# Design review: a minibinder for a Tll0287-like domain protein

The binder covers a composite surface on a Tll0287-like domain-containing protein from Sulfurovum sp.: two exposed strand edges and a helix face, with lysines around the rim. The 64-residue starting design pairs its second and third strands with those edges and lays its helix against the target's.

Target sequence: MNKQLYTLALTPIIFIACANTEPKQAEIVEKVTTKQVEITEKIVAKAPTIIIEPKKAQATVSFIENKKVLEKGMIHINTFMGSMQPTLKSLLREDSTHVTAMGACSSMAIQMVDDYNRQITGVKLRRTALKYRNPKNKPDTADRMVMDTFVTTNKFKPLVVDLGNEYRVYKPLVTKQSCLLCHGARNDISSELVKMIDRTYPKDKATGFQLGDFRGVVVADIKK

Starting binder sequence: DDDDDLISFRIVIRNGDGNTIILNLDDDDDDDDLEDRLETYLKVYEYLKKKYGDDYDIKLIIEA

The two are predicted to dock like this:
Amino acid sequence: MNKQLYTLALTPIIFIACANTEPKQAEIVEKVTTKQVEITEKIVAKAPTIIIEPKKAQATVSFIENKKVLEKGMIHINTFMGSMQPTLKSLLREDSTHVTAMGACSSMAIQMVDDYNRQITGVKLRRTALKYRNPKNKPDTADRMVMDTFVTTNKFKPLVVDLGNEYRVYKPLVTKQSCLLCHGARNDISSELVKMIDRTYPKDKATGFQLGDFRGVVVADIKK
Amino acid sequence: DDDDDLISFRIVIRNGDGNTIILNLDDDDDDDDLEDRLETYLKVYEYLKKKYGDDYDIKLIIEA
């Protein structure tokens, strides 16, 4: 048993190295092999828990399933955002005091999400952010890890996450000009709005955004 | 590039209770070559390991 395992392990390694130098393009194969060894050594040195596995049909099935889940989550997210956005824009346009706009951005958005969720099954939408205003939007650890990924990569494309018992689809939100009315620097927000934020959300973390900043996510929690 | 399509990456995060989180950072529109994809995954892996590694077992898995 043990002797056969040693013979098999040693033989393929030795022959692969020798065989690769024999073929018609040995110089090209050697350059590719040397580059692959250098990349592998970089990976091992920086990430000792890297696991390299042969790609199998199960990996292809998982990729297709994740794509279907991403599409399902994004349909719900975009449908909800499309239904919410005209109402919020109308209220923001009509608010000369900015107080109604803050109410629309905080409490009305939560109620509109809750209303959408009551009309669907197997999917639950929610909003969350690393710097949240309403404590009801506090992220869990998985949410924070995904949002940290968006901030780290600066790539703001939707992601799907598999948690075992559910999937989550994350749509990243980028700060737009209208967001700055309530989320800009405190000196750029009216003093009336600052006072209202401090009264209503004494632990607010959602000021100081600039145009183009990562703001947060809309999440679709999808039951398996 | 066909070589990029043959290689997949994922980050797997486990807590002590056996709960698993699987991150796939690529989408269908990923035009990045293998080295750019690896750099992205390593950057995210190292960040998550530093921030969450005391409480979570975090692995970068490469399927070739």

All structures and outcomes here are computed predictions, not measurements. Mutations are always in the binder, and each variant is built on the best design so far.

## 1. E63T

Binder Glu63, on the third strand, rests against target Lys55 and near the like charge of target Glu53. E63T is likely a wash. Threonine keeps the lysine contact and hydrogen-bonds to the glutamate, but removing the apparent repulsion brings no predicted gain. The starting design stays.

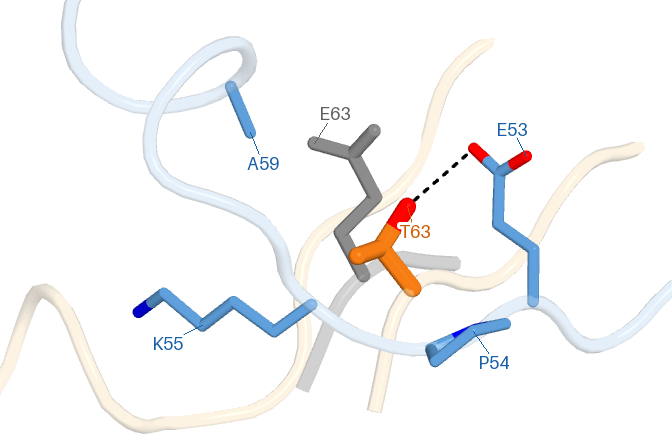
E63T near target Glu53 and Lys55, with the old side chain gray, the new one orange and target residues blue. Each close-up shows one of several predicted models, with close polar atoms joined by dashes; the text counts only contacts that most of the models share.

## 2. I21S

Binder Ile21, on the second strand, lies against target Ala142. With I21S, predicted binding goes down. Serine only grazes target Val161 and Asp162, and binder Leu23 loses its contact with that valine. A small polar side chain probably leaves this nonpolar spot underfilled, and the mutation is dropped.

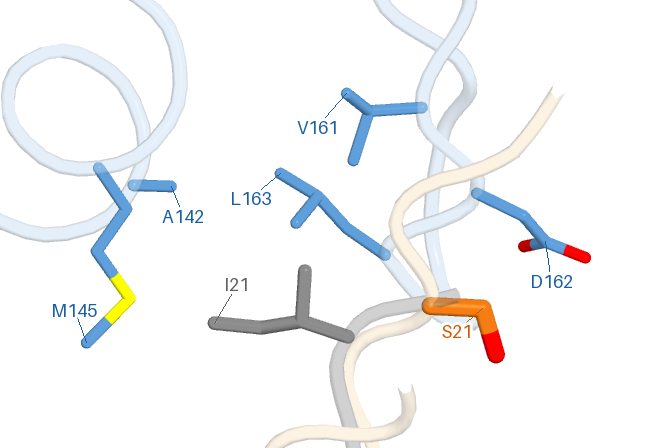
I21S among target Ala142, Val161 and Asp162.

## 3. I21Y, D27A, L60Q, E63K

Binder Ile21 meets target Ala142, and binder loop residue Asp27 brushes target Lys157. On the binder's third strand, Leu60 touches target Ile50 and pairs with Ile51, while Glu63 lies by target Glu53 and Lys55.

Together these mutations are predicted to hurt binding badly and are discarded. The complex cannot be placed reliably, so new contacts are unknown. Crowding by tyrosine or a poorly accommodated glutamine could contribute, but neither is isolated here.

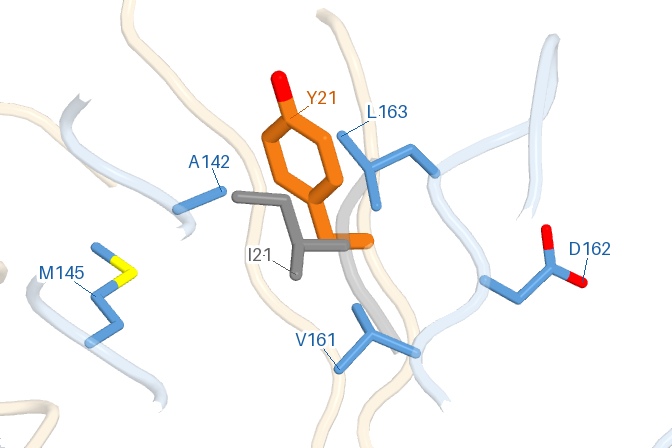
I21Y, overlaid on the earlier design's pose, beside target Ala142, Met145 and Val161.

## 4. I61V

Binder Ile61, on the third strand, leans on target Glu53. Against the best design so far, I61V is predicted to be equivalent. Valine keeps the contact and is likewise β-branched, which suits a strand, so the extra methyl group seems dispensable. Isoleucine stays.

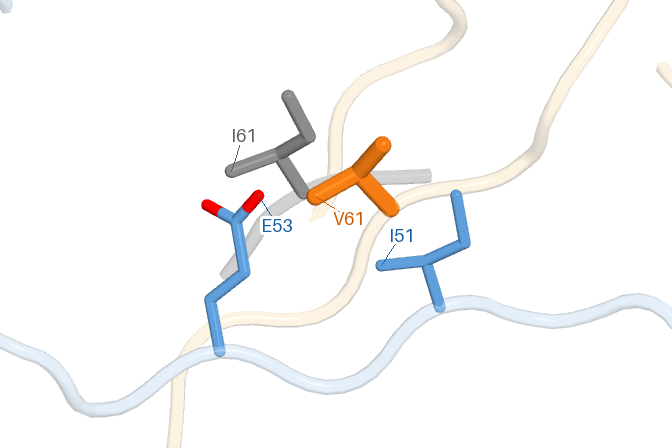
I61V beside target Ile51 and Glu53.

## 5. L6V, I22G, Y56L, L60M

In the binder's loops, Leu6 skims target Lys55, and Tyr56 covers target Thr141 and Met145. In its strands, Ile22 pairs with target Asp162, and Leu60 contacts target Ile50 and Ile51.

The combination is likely a major setback and is not kept. No dependable binding arrangement emerges. Glycine may loosen the strand, and leucine offers less surface than tyrosine, but the causes cannot be separated.

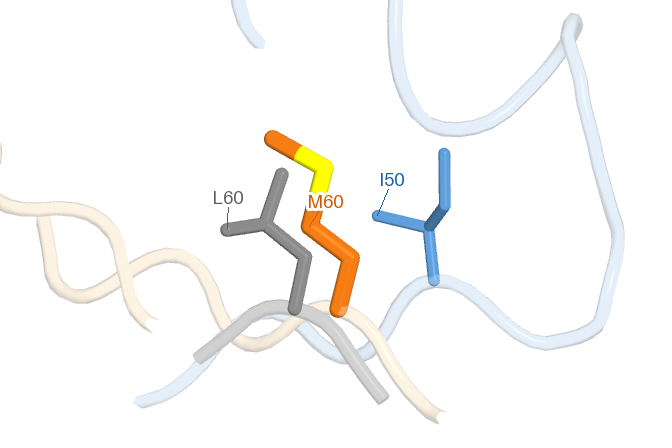
L60M next to target Ile50.

## 6. N24Y, Y45A

Binder Asn24, on the second strand, makes only glancing contact with target Asn66, Leu159 and Val160. Tyr45, in the binder's helix, hydrogen-bonds to target Thr49.

Predicted binding goes up, and this becomes the best design so far. Binder Tyr24 rests on target Asn66 and forms a backbone hydrogen bond with target Val160. Binder Ala45 has no persistent contact, but binder Leu60 now pairs with target Thr49. Both strand junctions may be better seated, though the credit belongs to the two mutations jointly.

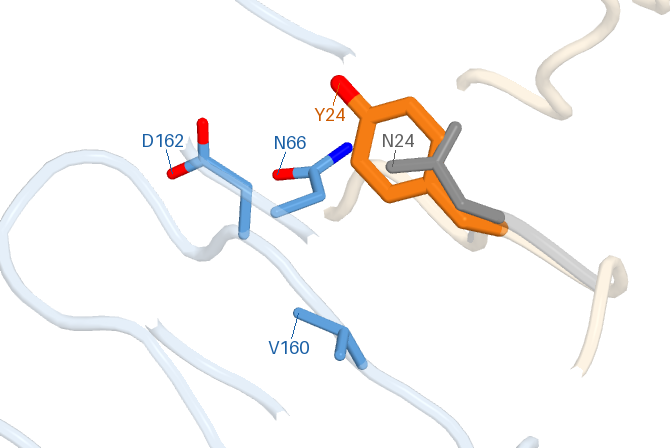
N24Y with target Asn66, Val160 and Asp162.

## 7. E39A, Y47H

In the binder's helix, Glu39 has no lasting partner, while Tyr47 lies across target Asp148 and Thr152. The pair is predicted to neither help nor hurt binding. Alanine also stays clear of the target, and histidine keeps only the threonine contact, suggesting that the smaller ring suffices. Neither is retained.

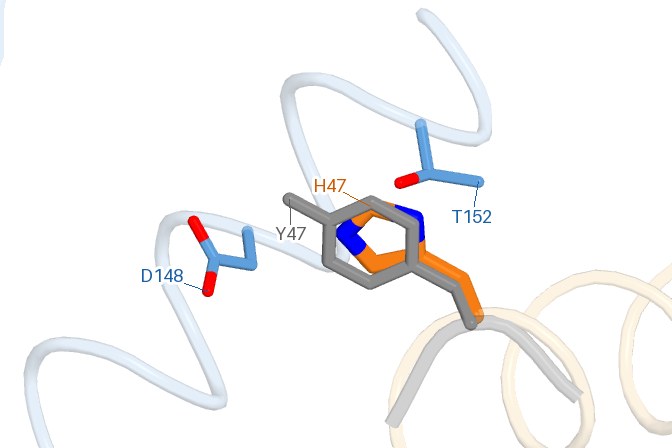
Y47H beside target Asp148 and Thr152.

## 8. K49A

Lys49, in the binder's helix, touches target Pro48. Against the best design so far, K49A is predicted to bind more strongly, and it is carried forward.

Alanine nestles against both Ala47 and Pro48 of the target. Binder Ile58 also reaches that proline, and binder Asp54 gains a salt bridge to target Lys46, although binder Arg10 loses its bridge to target Glu53. Removing a long, charged side chain probably lets this target loop settle closer.

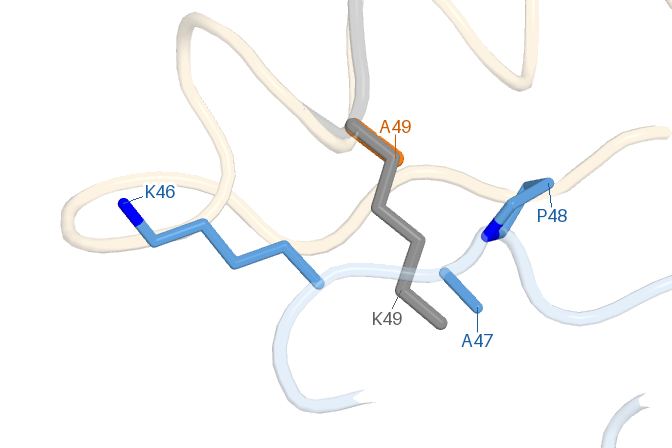
K49A by target Lys46, Ala47 and Pro48, with the old binder overlaid on the new pose.

## 9. L23I, E63T

Binder Leu23, on the second strand, lightly touches target Val146, Thr149, Val160 and Val161. Binder Glu63 remains near target Glu53.

This pair is likely a wash and is set aside. Isoleucine sits more firmly on target Val161, and threonine again hydrogen-bonds to target Glu53. The added contacts do not translate into a predicted benefit.

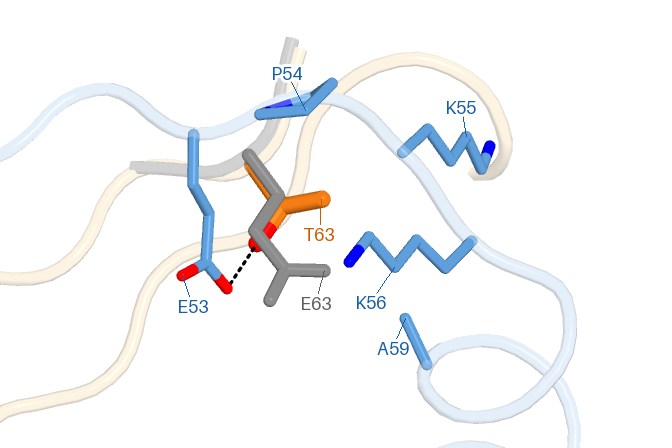
E63T among target Glu53, Lys55 and Ala59.

## 10. S8E

Binder Ser8, on the first strand, just reaches target Ala59. With S8E, predicted binding is flat. Glutamate lies against the alanine but gains no salt bridge, which may explain why the charge adds nothing. Serine stays.

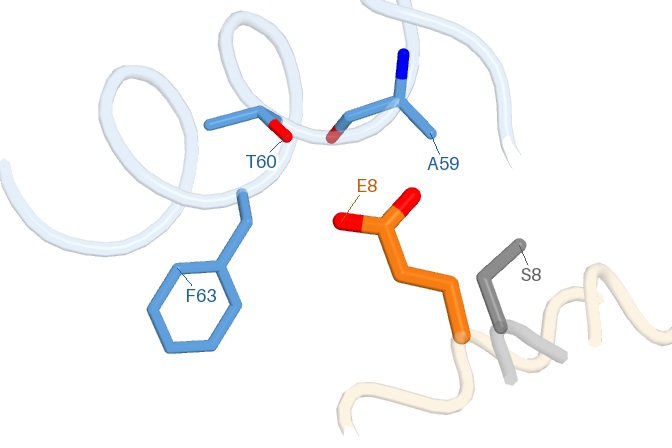
S8E near target Ala59, Thr60 and Phe63.

## 11. R10A, D28N, K43L, L48Q

Binder Arg10, on the first strand, grazes target Glu53, and binder loop residue Asp28 grazes target Lys67 and Leu70. In the binder's helix, Lys43 touches target Thr152 and hydrogen-bonds to its backbone, while Leu48 rests on target Met145.

The set is predicted to hurt binding severely and is dropped. The binder repositions: its Ala10 meets target Phe63, Asn28 stays loosely by target Lys67, and Leu43 touches target Thr152 without the hydrogen bond. Binder Gln48 hydrogen-bonds to target Thr149 and the Met145 backbone. Those bonds may not repay burying a polar group, though any of the mutations could be responsible.

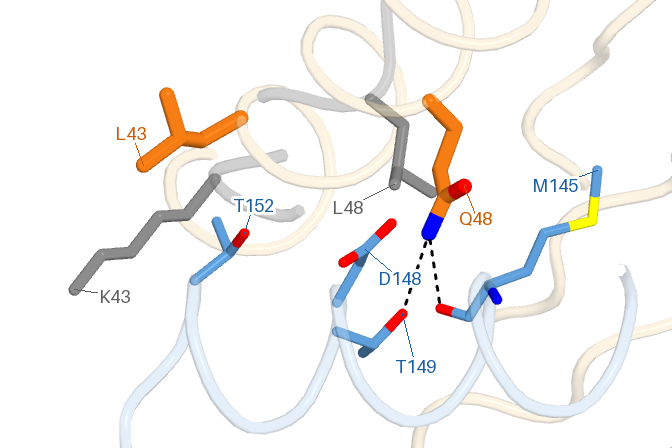
L48Q and K43L along target Met145, Thr149 and Thr152.

## 12. L23I, D27F, D54K, I58V

Binder Leu23 sits loosely near target Val146 and Val161, and binder Asp27 touches target Lys157. Binder loop residue Asp54 forms a salt bridge with target Lys46. Binder Ile58, on the third strand, touches target Pro48 and pairs with Thr49.

Predicted binding is stronger, making this the best design so far. Binder Phe27 settles among target Phe63, Asn66, Lys67, Leu70 and Val160, a largely nonpolar site suited to a ring. Binder Ile23 engages target Met145, Val146 and Val161. Binder Lys54 gives up the salt bridge, and Val58 keeps only the backbone pairing. The phenylalanine is a plausible driver, since L23I brought no gain in variant 9, but it is never tested alone.

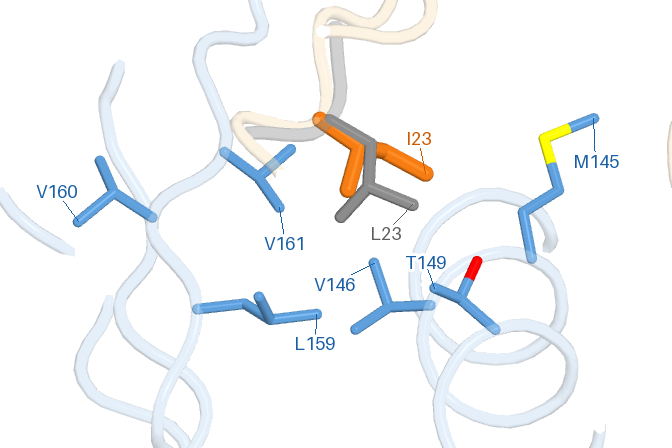
L23I among target Met145, Val146 and Val161.

## 13. I7K, E39P, L48Q, I62P

Binder loop residue Ile7 touches target Ile28. In the binder's helix, Glu39 now meets target Lys35, and Leu48 skims target Met145, Asp148 and Thr149. Binder Ile62, on the third strand, pairs with target Ile51 and Glu53 and touches Ile52.

These mutations are likely a major setback and are discarded. The binder moves, its Lys7 and Pro39 have no stable partners, and its Gln48 repeats the hydrogen bonds of variant 11. Binder Pro62 loses the strand pairing. Proline lacks a backbone NH, so it could disrupt both strand and helix, though no mutation is isolated.

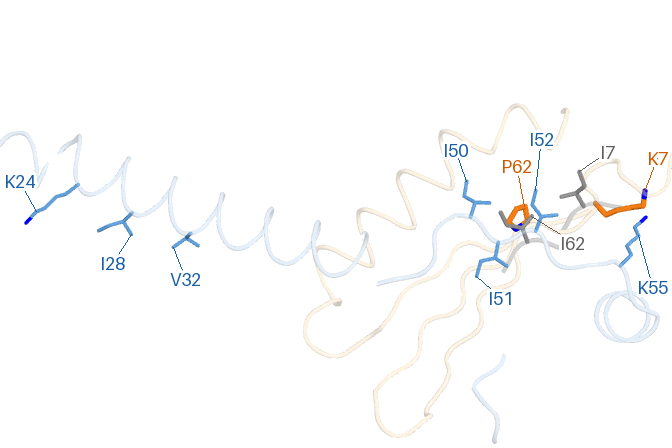
I62P and I7K, with target Ile28, Ile51 and Ile52.

## 14. E35S, K43H

In the binder's helix, Glu35 forms a salt bridge with target Lys35, and Lys43 touches target Thr152. With both replaced, predicted binding is flat. Serine hydrogen-bonds to target Lys31 and, through backbone, to target Glu27, while histidine keeps the threonine contact. One set of polar contacts seems to substitute for another, and neither mutation is kept.

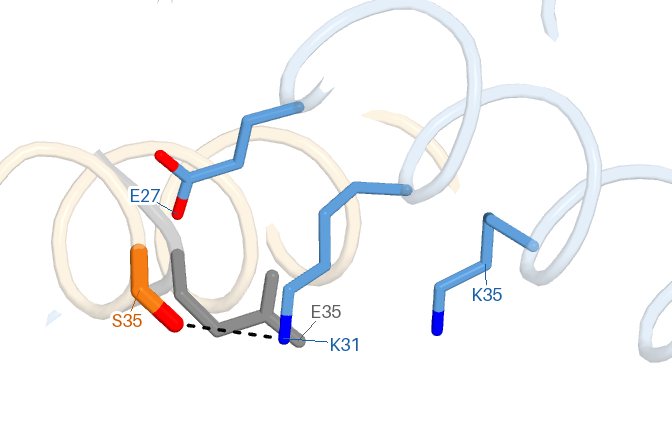
E35S near target Glu27, Lys31 and Lys35.

## 15. Y47F

Binder Tyr47 lies against target Asp148. Y47F is predicted to neither help nor hurt binding. Phenylalanine holds the same contact, so the hydroxyl appears unnecessary, consistent with the tolerance for histidine in variant 7. Tyrosine stays.

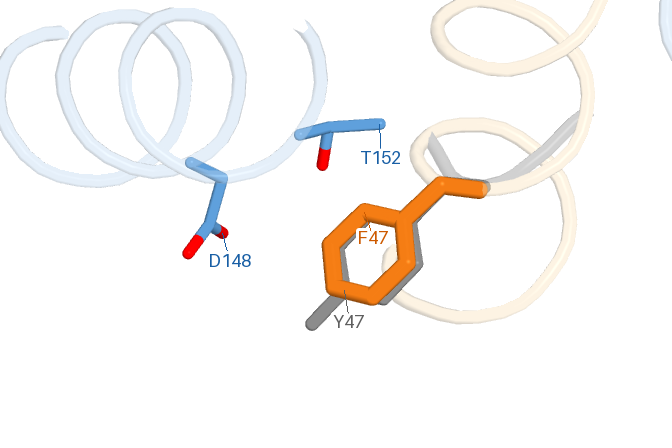
Y47F beside target Asp148 and Thr152.

## 16. L25F, E46I

Binder loop residue Leu25 brushes target Thr149 and Leu159, and Glu46 in the binder's helix touches target Ile39 and Ile43. The variant is predicted to be equivalent to the best design so far and is not adopted.

Phenylalanine presses closer to both of leucine's partners, and isoleucine contacts target Ile39 and Pro48. Binder Ile22 and Ile23 lose side-chain contacts with target Asp162 and Met145 respectively, perhaps canceling the gains.

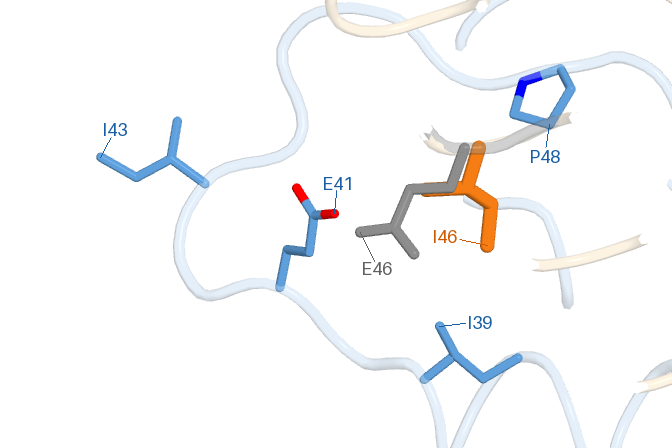
E46I among target Ile39, Ile43 and Pro48.

## 17. L60Q

Binder Leu60 pairs with target Thr49 and Ile51 and rests on Ile50. L60Q is likely a major setback and is dropped. Glutamine preserves these contacts, yet the binder sits differently, losing contacts with target Ile28, Lys31 and Lys35.

The local contacts alone do not explain the loss. A polar amide may be poorly accommodated beside target Ile50 or may unsettle the binder's fold, which would also fit variant 3.

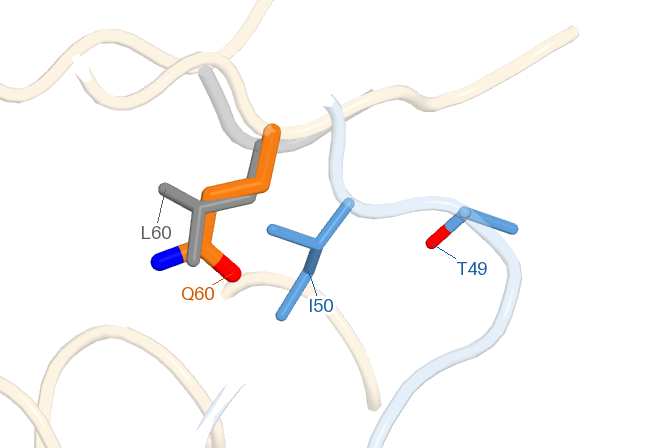
L60Q by target Thr49 and Ile50, with the old binder overlaid on the new pose.

## What this target wants from a binder

The best design overall is variant 12, carrying L23I, N24Y, D27F, Y45A, K49A, D54K and I58V. It is predicted to bind far better than the start, with a confidently modelled interface.

Final binder sequence: DDDDDLISFRIVIRNGDGNTIIIYLDFDDDDDDLEDRLETYLKVAEYLAKKYGKDYDVKLIIEA

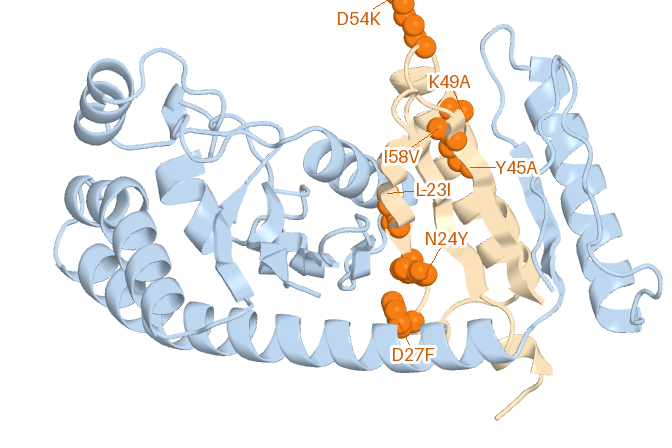
The final complex, with the target pale blue, the binder pale orange and side chains that differ from the start as orange spheres.

The predictions favor backbone pairing on both sides: binder positions 22 and 24 with target Asp162 and Val160, and binder positions 58, 60, 62 and 64 along target Thr49 to Lys55. Single mutations support nonpolar side chains at binder positions 21 and 60, and a small one at 49, facing target Pro48. Combined mutations suggest aromatic rings at binder positions 24 and 27, near target Asn66 and Phe63, with alanine at 45 and isoleucine at 23.

Binder positions 8, 35, 43, 47, 61 and 63 tolerate some variation, and extra hydrogen bonds there bring no predicted gain. The predictions argue most clearly against serine at binder position 21 and glutamine at 60. On evidence from combinations only, they also disfavor glutamine at 48 and proline or glycine in the pairing strands.